The target was an antitoxin Xre/MbcA/ParS toxin-binding domain-containing protein from Gammaproteobacteria.

Target sequence: MTGTFDVRYAKALEHAERVLGGRRVAERWMLTPRLGLEGRRPVDLLGNQEDFELLETFLQRIEYGVYH

Starting antibody Fv, with heavy and light chains each numbered sequentially: VH: EVQLVQSGAEVKKPGASVKVSCKASGYTFTSYYMHWVRQAPGQGLEWIGYINPSRGRTTYRRKFQGRVTMTADTSTSTVYMELSSLRSEDTAVYYCARLLFSSFSDPVEAYWGQGTLVTVSS VL: DVQVTQSPSSLSASVGDRVTITCRSSQSIESLDLESELSWYLHKPGKAPQLLIYEVSNRASGVPDRFSGSGSGTDFTLTISSLQPEDFATYYCQQPYGKQYTFGQGTKVEIK

Co-folded model of the target and the binder:
Amino acid sequence: MTGTFDVRYAKALEHAERVLGGRRVAERWMLTPRLGLEGRRPVDLLGNQEDFELLETFLQRIEYGVYH
Amino acid sequence: EVQLVQSGAEVKKPGASVKVSCKASGYTFTSYYMHWVRQAPGQGLEWIGYINPSRGRTTYRRKFQGRVTMTADTSTSTVYMELSSLRSEDTAVYYCARLLFSSFSDPVEAYWGQGTLVTVSS
Amino acid sequence: DVQVTQSPSSLSASVGDRVTITCRSSQSIESLDLESELSWYLHKPGKAPQLLIYEVSNRASGVPDRFSGSGSGTDFTLTISSLQPEDFATYYCQQPYGKQYTFGQGTKVEIK
């Protein structure tokens, strides 16, 4: 069965794909240091629930900024 | 070998609807978005929208919102684009295209259908 | 929304010339902490468009190395280092922004 990290990765990737409009761009996004995450990569926030919630909030913020 | 084969040319009257099909083969249909792009005579390429076949999620160019509907049939690996309330300026060649890639590790390629001429005339 | 404008709209050149086409977007997706996903396409009458460049500067499979892409922010360039007879066509940039995959208006490259 998939571990907690794998579950968070799948959820975050699907969310990023919806926000960014493509799977490849979402995969690249997950692996690239983000200024809005203080230089951390999204994949590095999947190790615990608090960081995962920070990442999900960050994605919501990006979604708002892209459409407004 | 990736192939996108579109339905044949259509002639329609203003106010009608048209539904163009795009049958995909040679790849995992649900792993890639399908875009629709058109080119009217003497004009450039105009993006219409895309569909993610795995969940049927769509995004349309804002000017087409309300007139365009895209659907996917995973059992036949076919995407459809329906454009309603046709006007003469909708006369164009309509293309389906696989413009995005399924994952980071896949070869970067784009594939286009052969195009479908839709003519709207009185 | 974001406007994507190419210049020039057309040009004439001789075989062997260096050709430069620019693509300018009205806003930069990079200002939102995202990467530009700008692509360049070649389109000849009666044929499907052909991907030349993806993600700003990467050549697609099978594209000759005389084609190169560059740029960042709002300004992007396609360069053909030595124009060949098969290169006259209309060229399009495409800049995704907010899930809109807007094409530039096109640049027609004609041989003198």

None of these binders was made or tested, and every structure and binding effect is a prediction.

Round 1 paired heavy S102D with light D33V. The serine only grazed target R23 and E27, while the aspartate lay against target R34 and L35 and hydrogen-bonded to the backbone of L35 and G36. Predicted binding was reduced, so the starting antibody remained the working design. No reliable structure emerged, but valine's side chain cannot accept hydrogen bonds, which may have contributed.

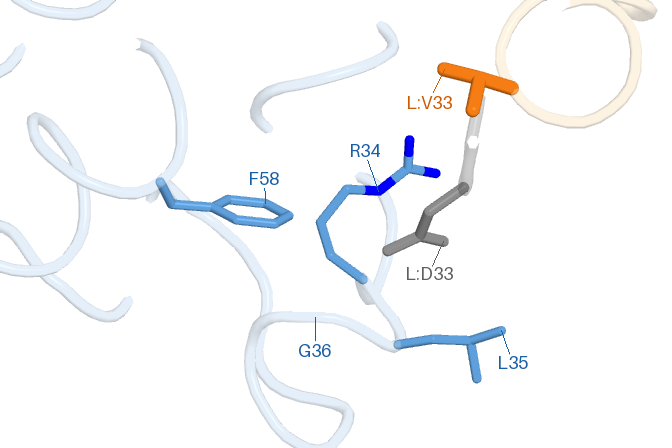
Light D33V overlaid on the earlier pose, with the old side chain gray, the new one orange, and target R34, L35, G36 and F58 blue. Dashes in these pictures mark polar contacts in a single prediction; a bond that most other predictions lack is treated as absent in the text.

In round 2, the mutations were heavy Y33N and light K99L. The tyrosine hydrogen-bonded to target E17 and rested against G21 and G22. The lysine bonded to the backbone of target R18 and touched V19 through G21 and Y67. The calculation disfavored the pair and left its placement uncertain. Losing either the ring's broad surface or the lysine's hydrogen-bond donor could have been responsible.

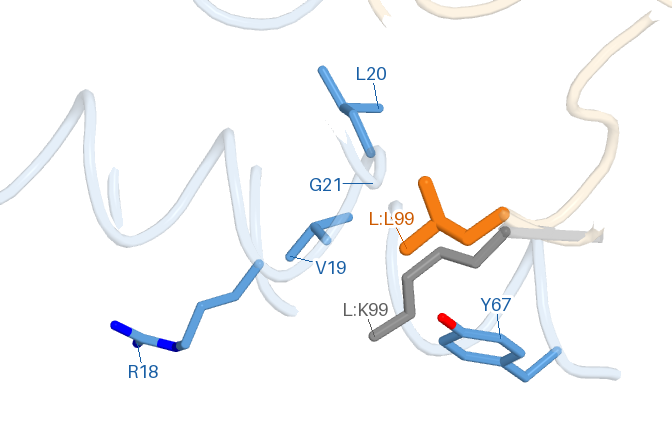
Light K99L overlaid on the earlier pose, beside target R18 through G21 and Y67.

Round 3 combined light D33T, beside the target's R34 to G36 loop, with light E55D, where glutamate formed salt bridges to target R24 and R28. Predicted binding fell, with no dependable model to show why. Threonine lacks the charge that suits backbone NH groups, and the shorter acid may have struggled to reach the arginines.

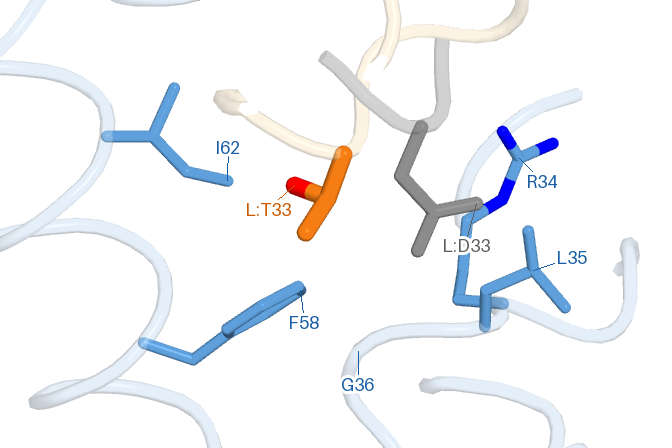
Light D33T with target R34, L35, G36, F58 and I62.

Heavy F104Y and light K99F followed in round 4. Heavy F104 leaned on target E27 and R28 and made backbone hydrogen bonds to R24 and E27, while light K99 reached the backbone of target R18. This variant was disfavored by the calculation. Its contacts were unresolved, though a phenylalanine ring could not have replaced the lysine's hydrogen bond.

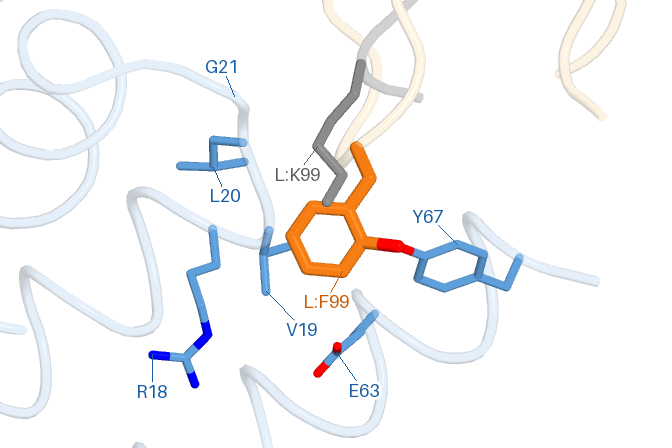
Light K99F among target R18 through G21, E63 and Y67.

Round 5 tried heavy R55K and heavy S103D. The arginine formed a salt bridge with target E14, and the serine brushed target R24 and E27. Predicted binding was essentially unchanged, and neither mutation was kept. Lysine preserved the bridge, though near the like charge of target R23, and aspartate only skimmed R24. Heavy F101 and F104 lost packing against target R24 and E27, respectively. Keeping the bridge may have helped make the pair tolerable.

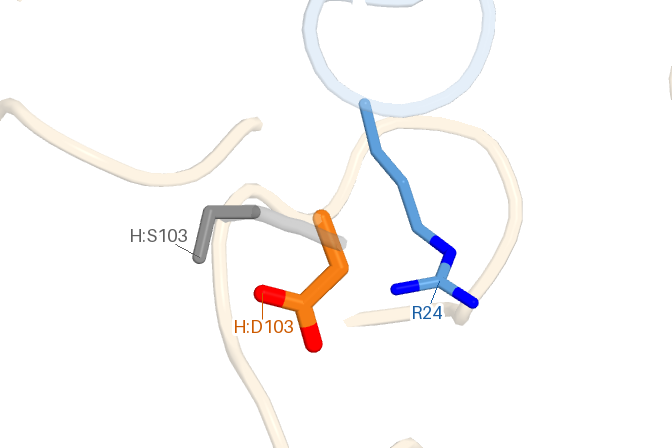
Heavy S103D near target R24, with the old binder overlaid on the new pose.

For round 6, heavy Y33H changed the ring beside target E17, G21 and G22, and light D33I replaced the acid bonded to the backbone of target L35 and G36. The calculation disfavored the combination without settling on a structure. Histidine may have reached E17 poorly, and isoleucine offered the loop no polar side chain.

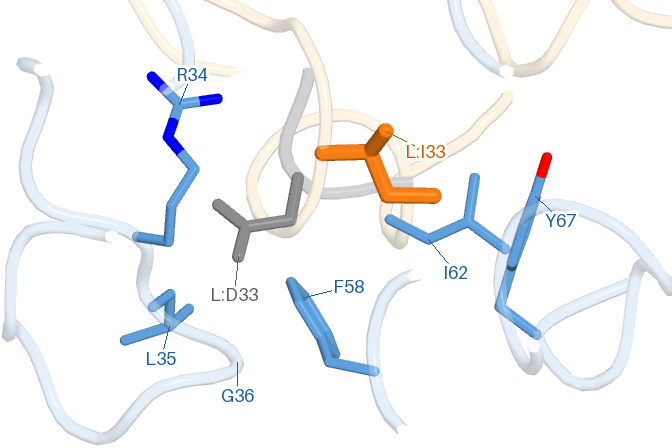
Light D33I with target R34 through G36, F58, I62 and Y67.

Round 7 brought heavy Y50T, at a ring touching target G21, and light E55W, at the acid bridging target R24 and R28. Predicted binding dropped. The new geometry was uncertain, but a bulky, neutral tryptophan would have left those arginines without their charged partner at this position.

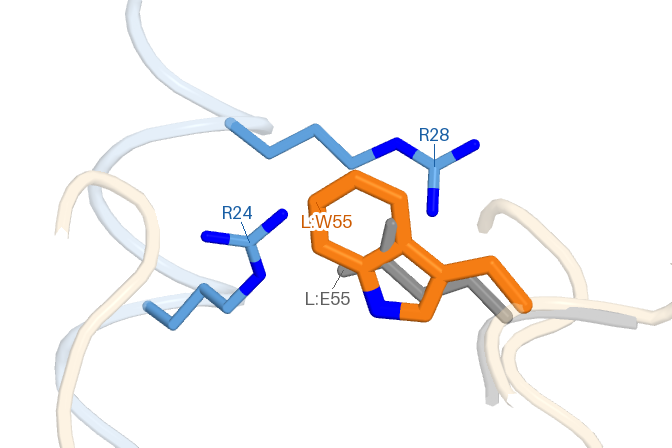
Light E55W overlaid on the earlier pose, next to target R24 and R28.

Heavy Y33S and heavy Y50N made up round 8. Both tyrosines lay against target G21, and heavy Y33 also contacted target E17 and G22. The pair was disfavored by the calculation, which could not place it reliably. Glycines leave backbone exposed for a flat ring to cover, and small polar residues probably covered it less well.

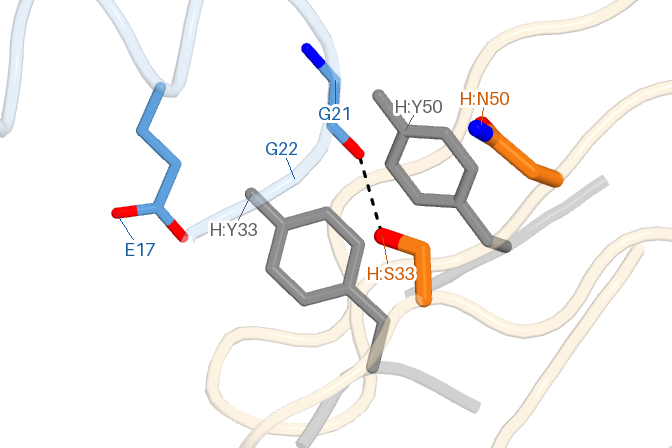
Heavy Y33S and Y50N with target E17, G21 and G22.

Round 9 introduced light L34I and light E35F. The leucine nestled against target L20 and I62, while the glutamate touched target R28 and formed a salt bridge with R34. Predicted binding was reduced. Without a trustworthy structure, the lost charge was a plausible cause, though isoleucine's different branching could also have mattered.

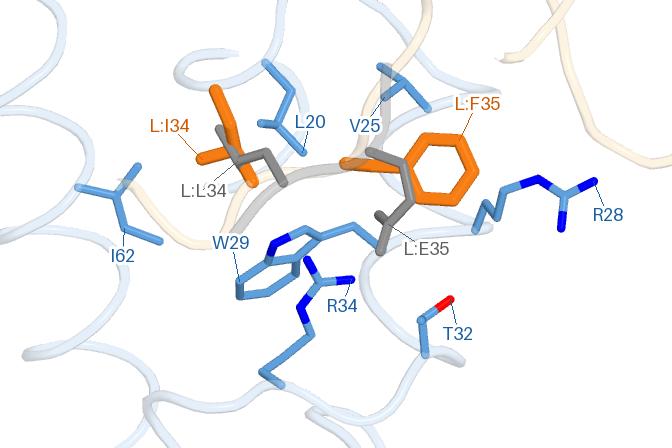
Light L34I and E35F amid target residues including L20, R28, R34 and I62.

In round 10, light D33I and light E35F replaced both acids that engaged the target's R34 to G36 loop. The calculation disfavored this variant and gave no clear arrangement for it. An arginine and exposed backbone NH groups likely made poor company for these hydrophobic replacements.

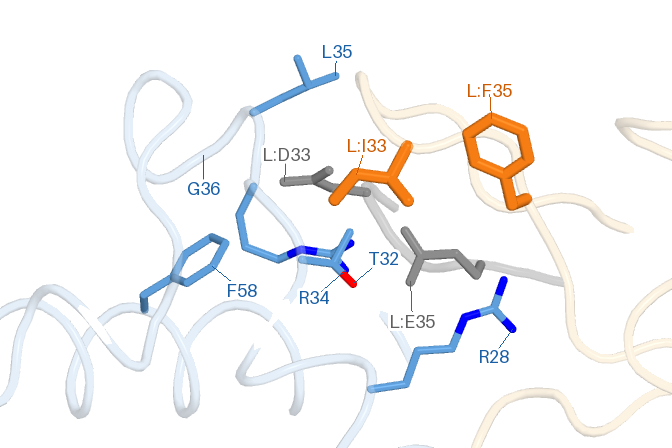
Light D33I and E35F overlaid on the earlier pose, near target R28, T32, R34 through G36 and F58.

Round 11 tested heavy R55D, at the salt bridge to target E14, with heavy F101Y, at a ring resting on target R24. Predicted binding declined, and the contacts could not be established. Putting an acid opposite E14 may have turned attraction into repulsion, but the tyrosine's effect was not separated out.

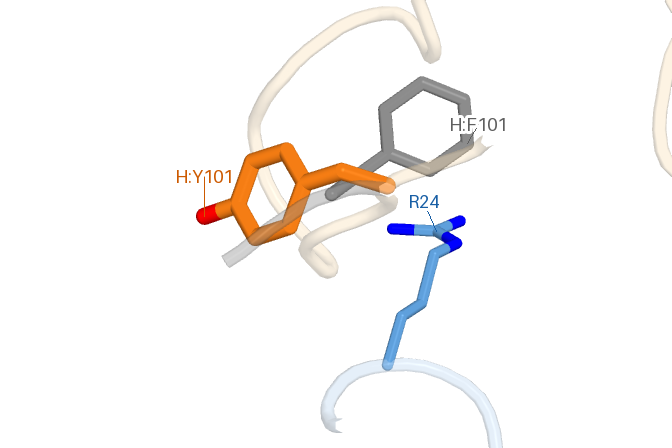
Heavy F101Y overlaid on the earlier pose, beside target R24.

Heavy S103N and light K99R came in round 12. The serine sat at the fringe of target R24 and E27, and the lysine lay along target R18 through G21 and Y67. The calculation disfavored the pair, leaving the starting antibody as the working design. Both changes were chemically mild, and no reliable contacts were available to explain the result.

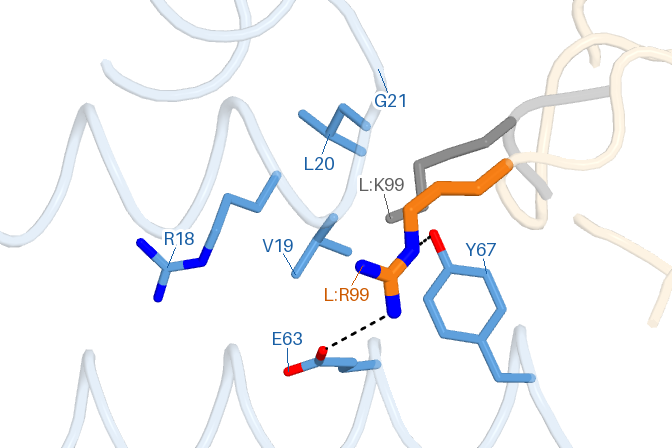
Light K99R with target R18 through G21, E63 and Y67.

Round 13 joined heavy F101E to light K99R, replacing the ring on target R24 and the lysine bonded to the backbone of target R18. Predicted binding improved, and this became the working design. The arginine kept that backbone bond, added a salt bridge to target E63 and hydrogen-bonded to Y67. The glutamate only grazed target G22, R23 and R24. Elsewhere, heavy D106 gained a backbone hydrogen bond to target R24 and light Y97 met target V66, while light L34 lost target I62.

Arginine's longer reach and extra donors probably helped, and glutamate may have suited the positive charge nearby. Since light K99R had also appeared in round 12, however, its partner mutation evidently mattered.

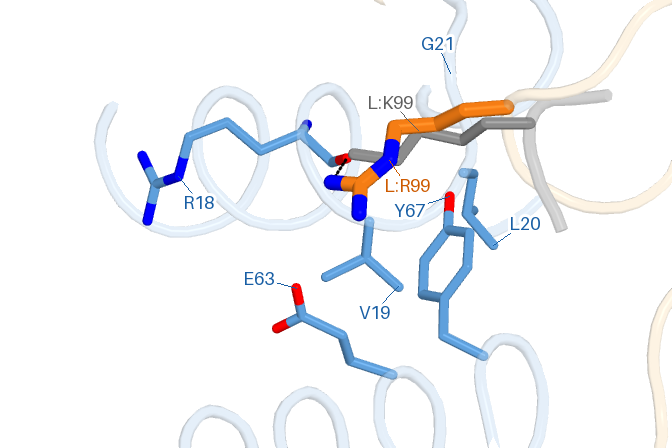
Light K99R beside target E63, Y67 and the stretch from R18 to G21.

Round 14 applied heavy Y33G and light G98R. In the working design, the tyrosine covered target G21 and G22, and the glycine made glancing contact with target L20, G21, V66 and Y67. Predicted binding was sharply reduced, and the pair was dropped. No dependable structure resulted, but removing the ring could have left a gap, and arginine could have crowded the glycine's space.

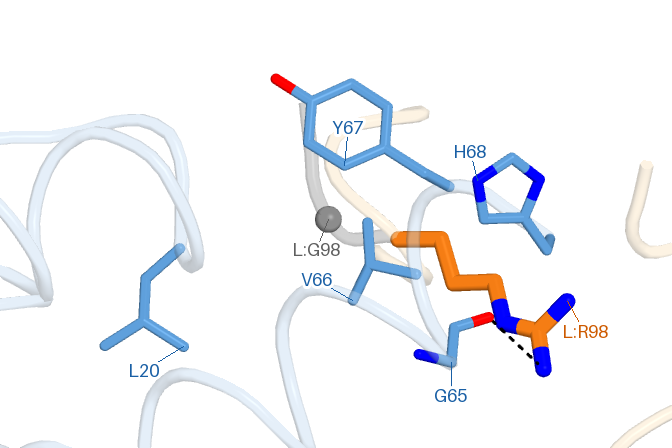
Light G98R with target L20 and G65 through H68.

Light Y54D and light R99L were tried in round 15. The framework tyrosine just reached target R24, whereas the arginine engaged target R18, G21, E63 and Y67. The calculation disfavored them, so the working design stood. Although the variant's position was uncertain, leucine could supply neither the salt bridge nor the side-chain hydrogen bonds, a likely cost.

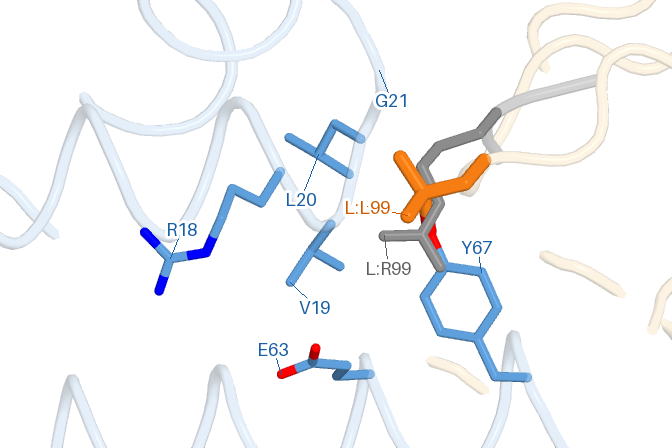
Light R99L among target R18 through G21, E63 and Y67.

Round 16 combined heavy F104L with light P96Q. The phenylalanine lay against target R24 and R28, with backbone hydrogen bonds to R24 and E27, and the proline had no consistent target contact. This pair was favored by the calculation and carried forward. Glutamine hydrogen-bonded to the backbone of target L20 and G21 and touched V25, while leucine fitted against target R24, E27 and R28 and kept the backbone bond to E27.

Heavy E101 also gained backbone-to-backbone bonds with target R23 and R24, as did heavy S102 with R24. In exchange, heavy Y50 lost its contact with target G21, and heavy D106 and V108 lost theirs with target R24. The gain may have come from the glutamine's new bonds, a resettled heavy-chain loop, or both.

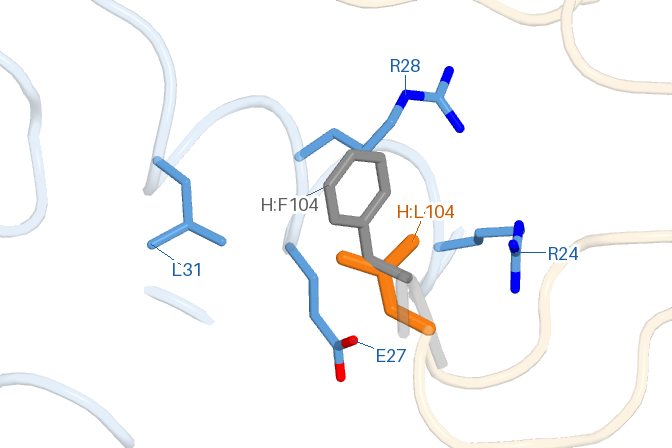
Heavy F104L with target R24, E27, R28 and L31.

In round 17, the mutations were light L32P and light L34F. By then, light L32 had no stable contact, and light L34 touched target V66 and made a backbone hydrogen bond to R34. Predicted binding improved, and both entered the working design. Proline rested on target L35 and bonded through its backbone to R34. Phenylalanine retained the leucine's backbone bond and spanned target L20, I62 and V66. The larger ring plausibly filled this hydrophobic patch better, while proline may have steadied the binder's loop.

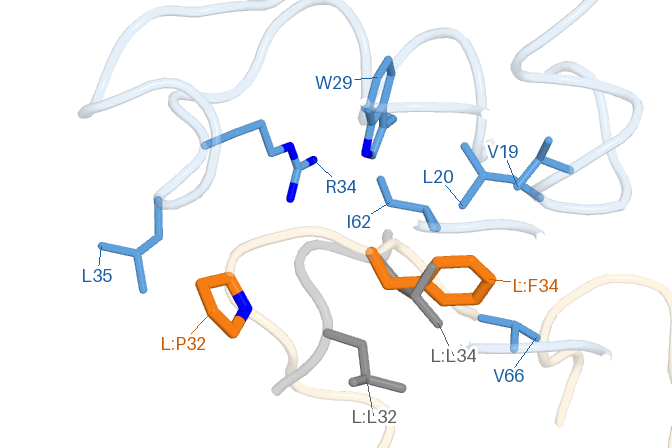
Light L32P and L34F amid target residues including L20, R34, L35, I62 and V66.

Round 18 paired light F34V, at the ring on that patch, with light E35F. The glutamate lay against target V25 and W29 and formed salt bridges to R28 and R34. The calculation strongly disfavored the pair, and it was not kept. Valine reached only target V66, and the new phenylalanine touched only V25 and R28. Light E37 picked up a bridge to target R28, but light S36 lost its backbone bond to that residue, and light Q96 lost target V25. Giving up hydrophobic coverage and charge pairing together probably explained the large drop.

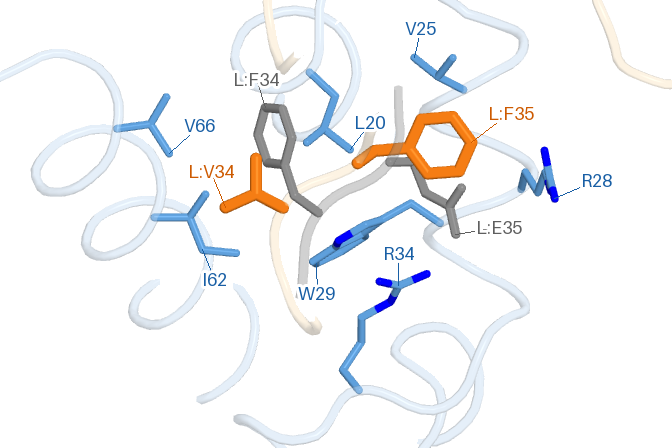
Light F34V and E35F with target L20, V25, R28, W29, R34, I62 and V66.

The best design overall came from round 17, with predicted binding greatly improved over the start. It carried heavy F101E and F104L, plus light L32P, L34F, P96Q and K99R.

Final sequence: VH: EVQLVQSGAEVKKPGASVKVSCKASGYTFTSYYMHWVRQAPGQGLEWIGYINPSRGRTTYRRKFQGRVTMTADTSTSTVYMELSSLRSEDTAVYYCARLLESSLSDPVEAYWGQGTLVTVSS VL: DVQVTQSPSSLSASVGDRVTITCRSSQSIESPDFESELSWYLHKPGKAPQLLIYEVSNRASGVPDRFSGSGSGTDFTLTISSLQPEDFATYYCQQQYGRQYTFGQGTKVEIK

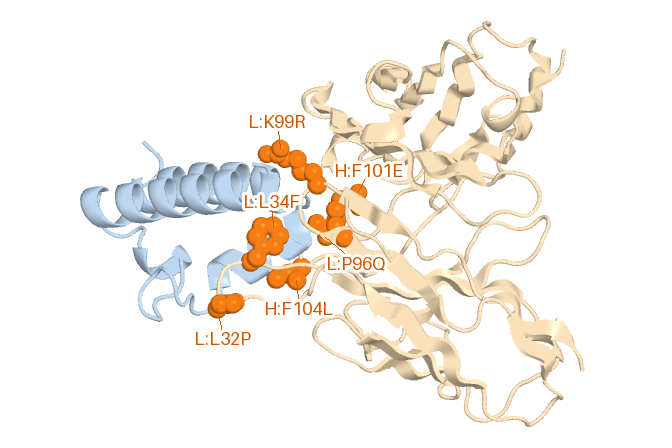
The whole final complex, with the target pale blue, the binder pale orange and side chains that differ from the start as orange spheres.

For this target, the predictions favored acids at light 35 and 55 facing target R24, R28 and R34, and aspartate at light 33 against the backbone of target L35 and G36. They favored a large hydrophobic residue at light 34 over target L20, I62 and V66, accompanied by proline at light 32. Glutamine at light 96 and arginine at light 99 supplied donors for exposed target backbone, with the arginine also reaching E63 and Y67. On the heavy chain, the preferred combination had tyrosine at 33 by target E17 and G22, a positive residue at 55 for target E14, and a loop carrying E101 and L104 that met target R23 and R24 backbone to backbone.

The calculation disfavored variants that made those light-chain acids or light 99 hydrophobic, shrank heavy Y33 or reversed the charge at heavy 55. Because every mutation came with a partner, these preferences are firmer for the combinations than for any single residue.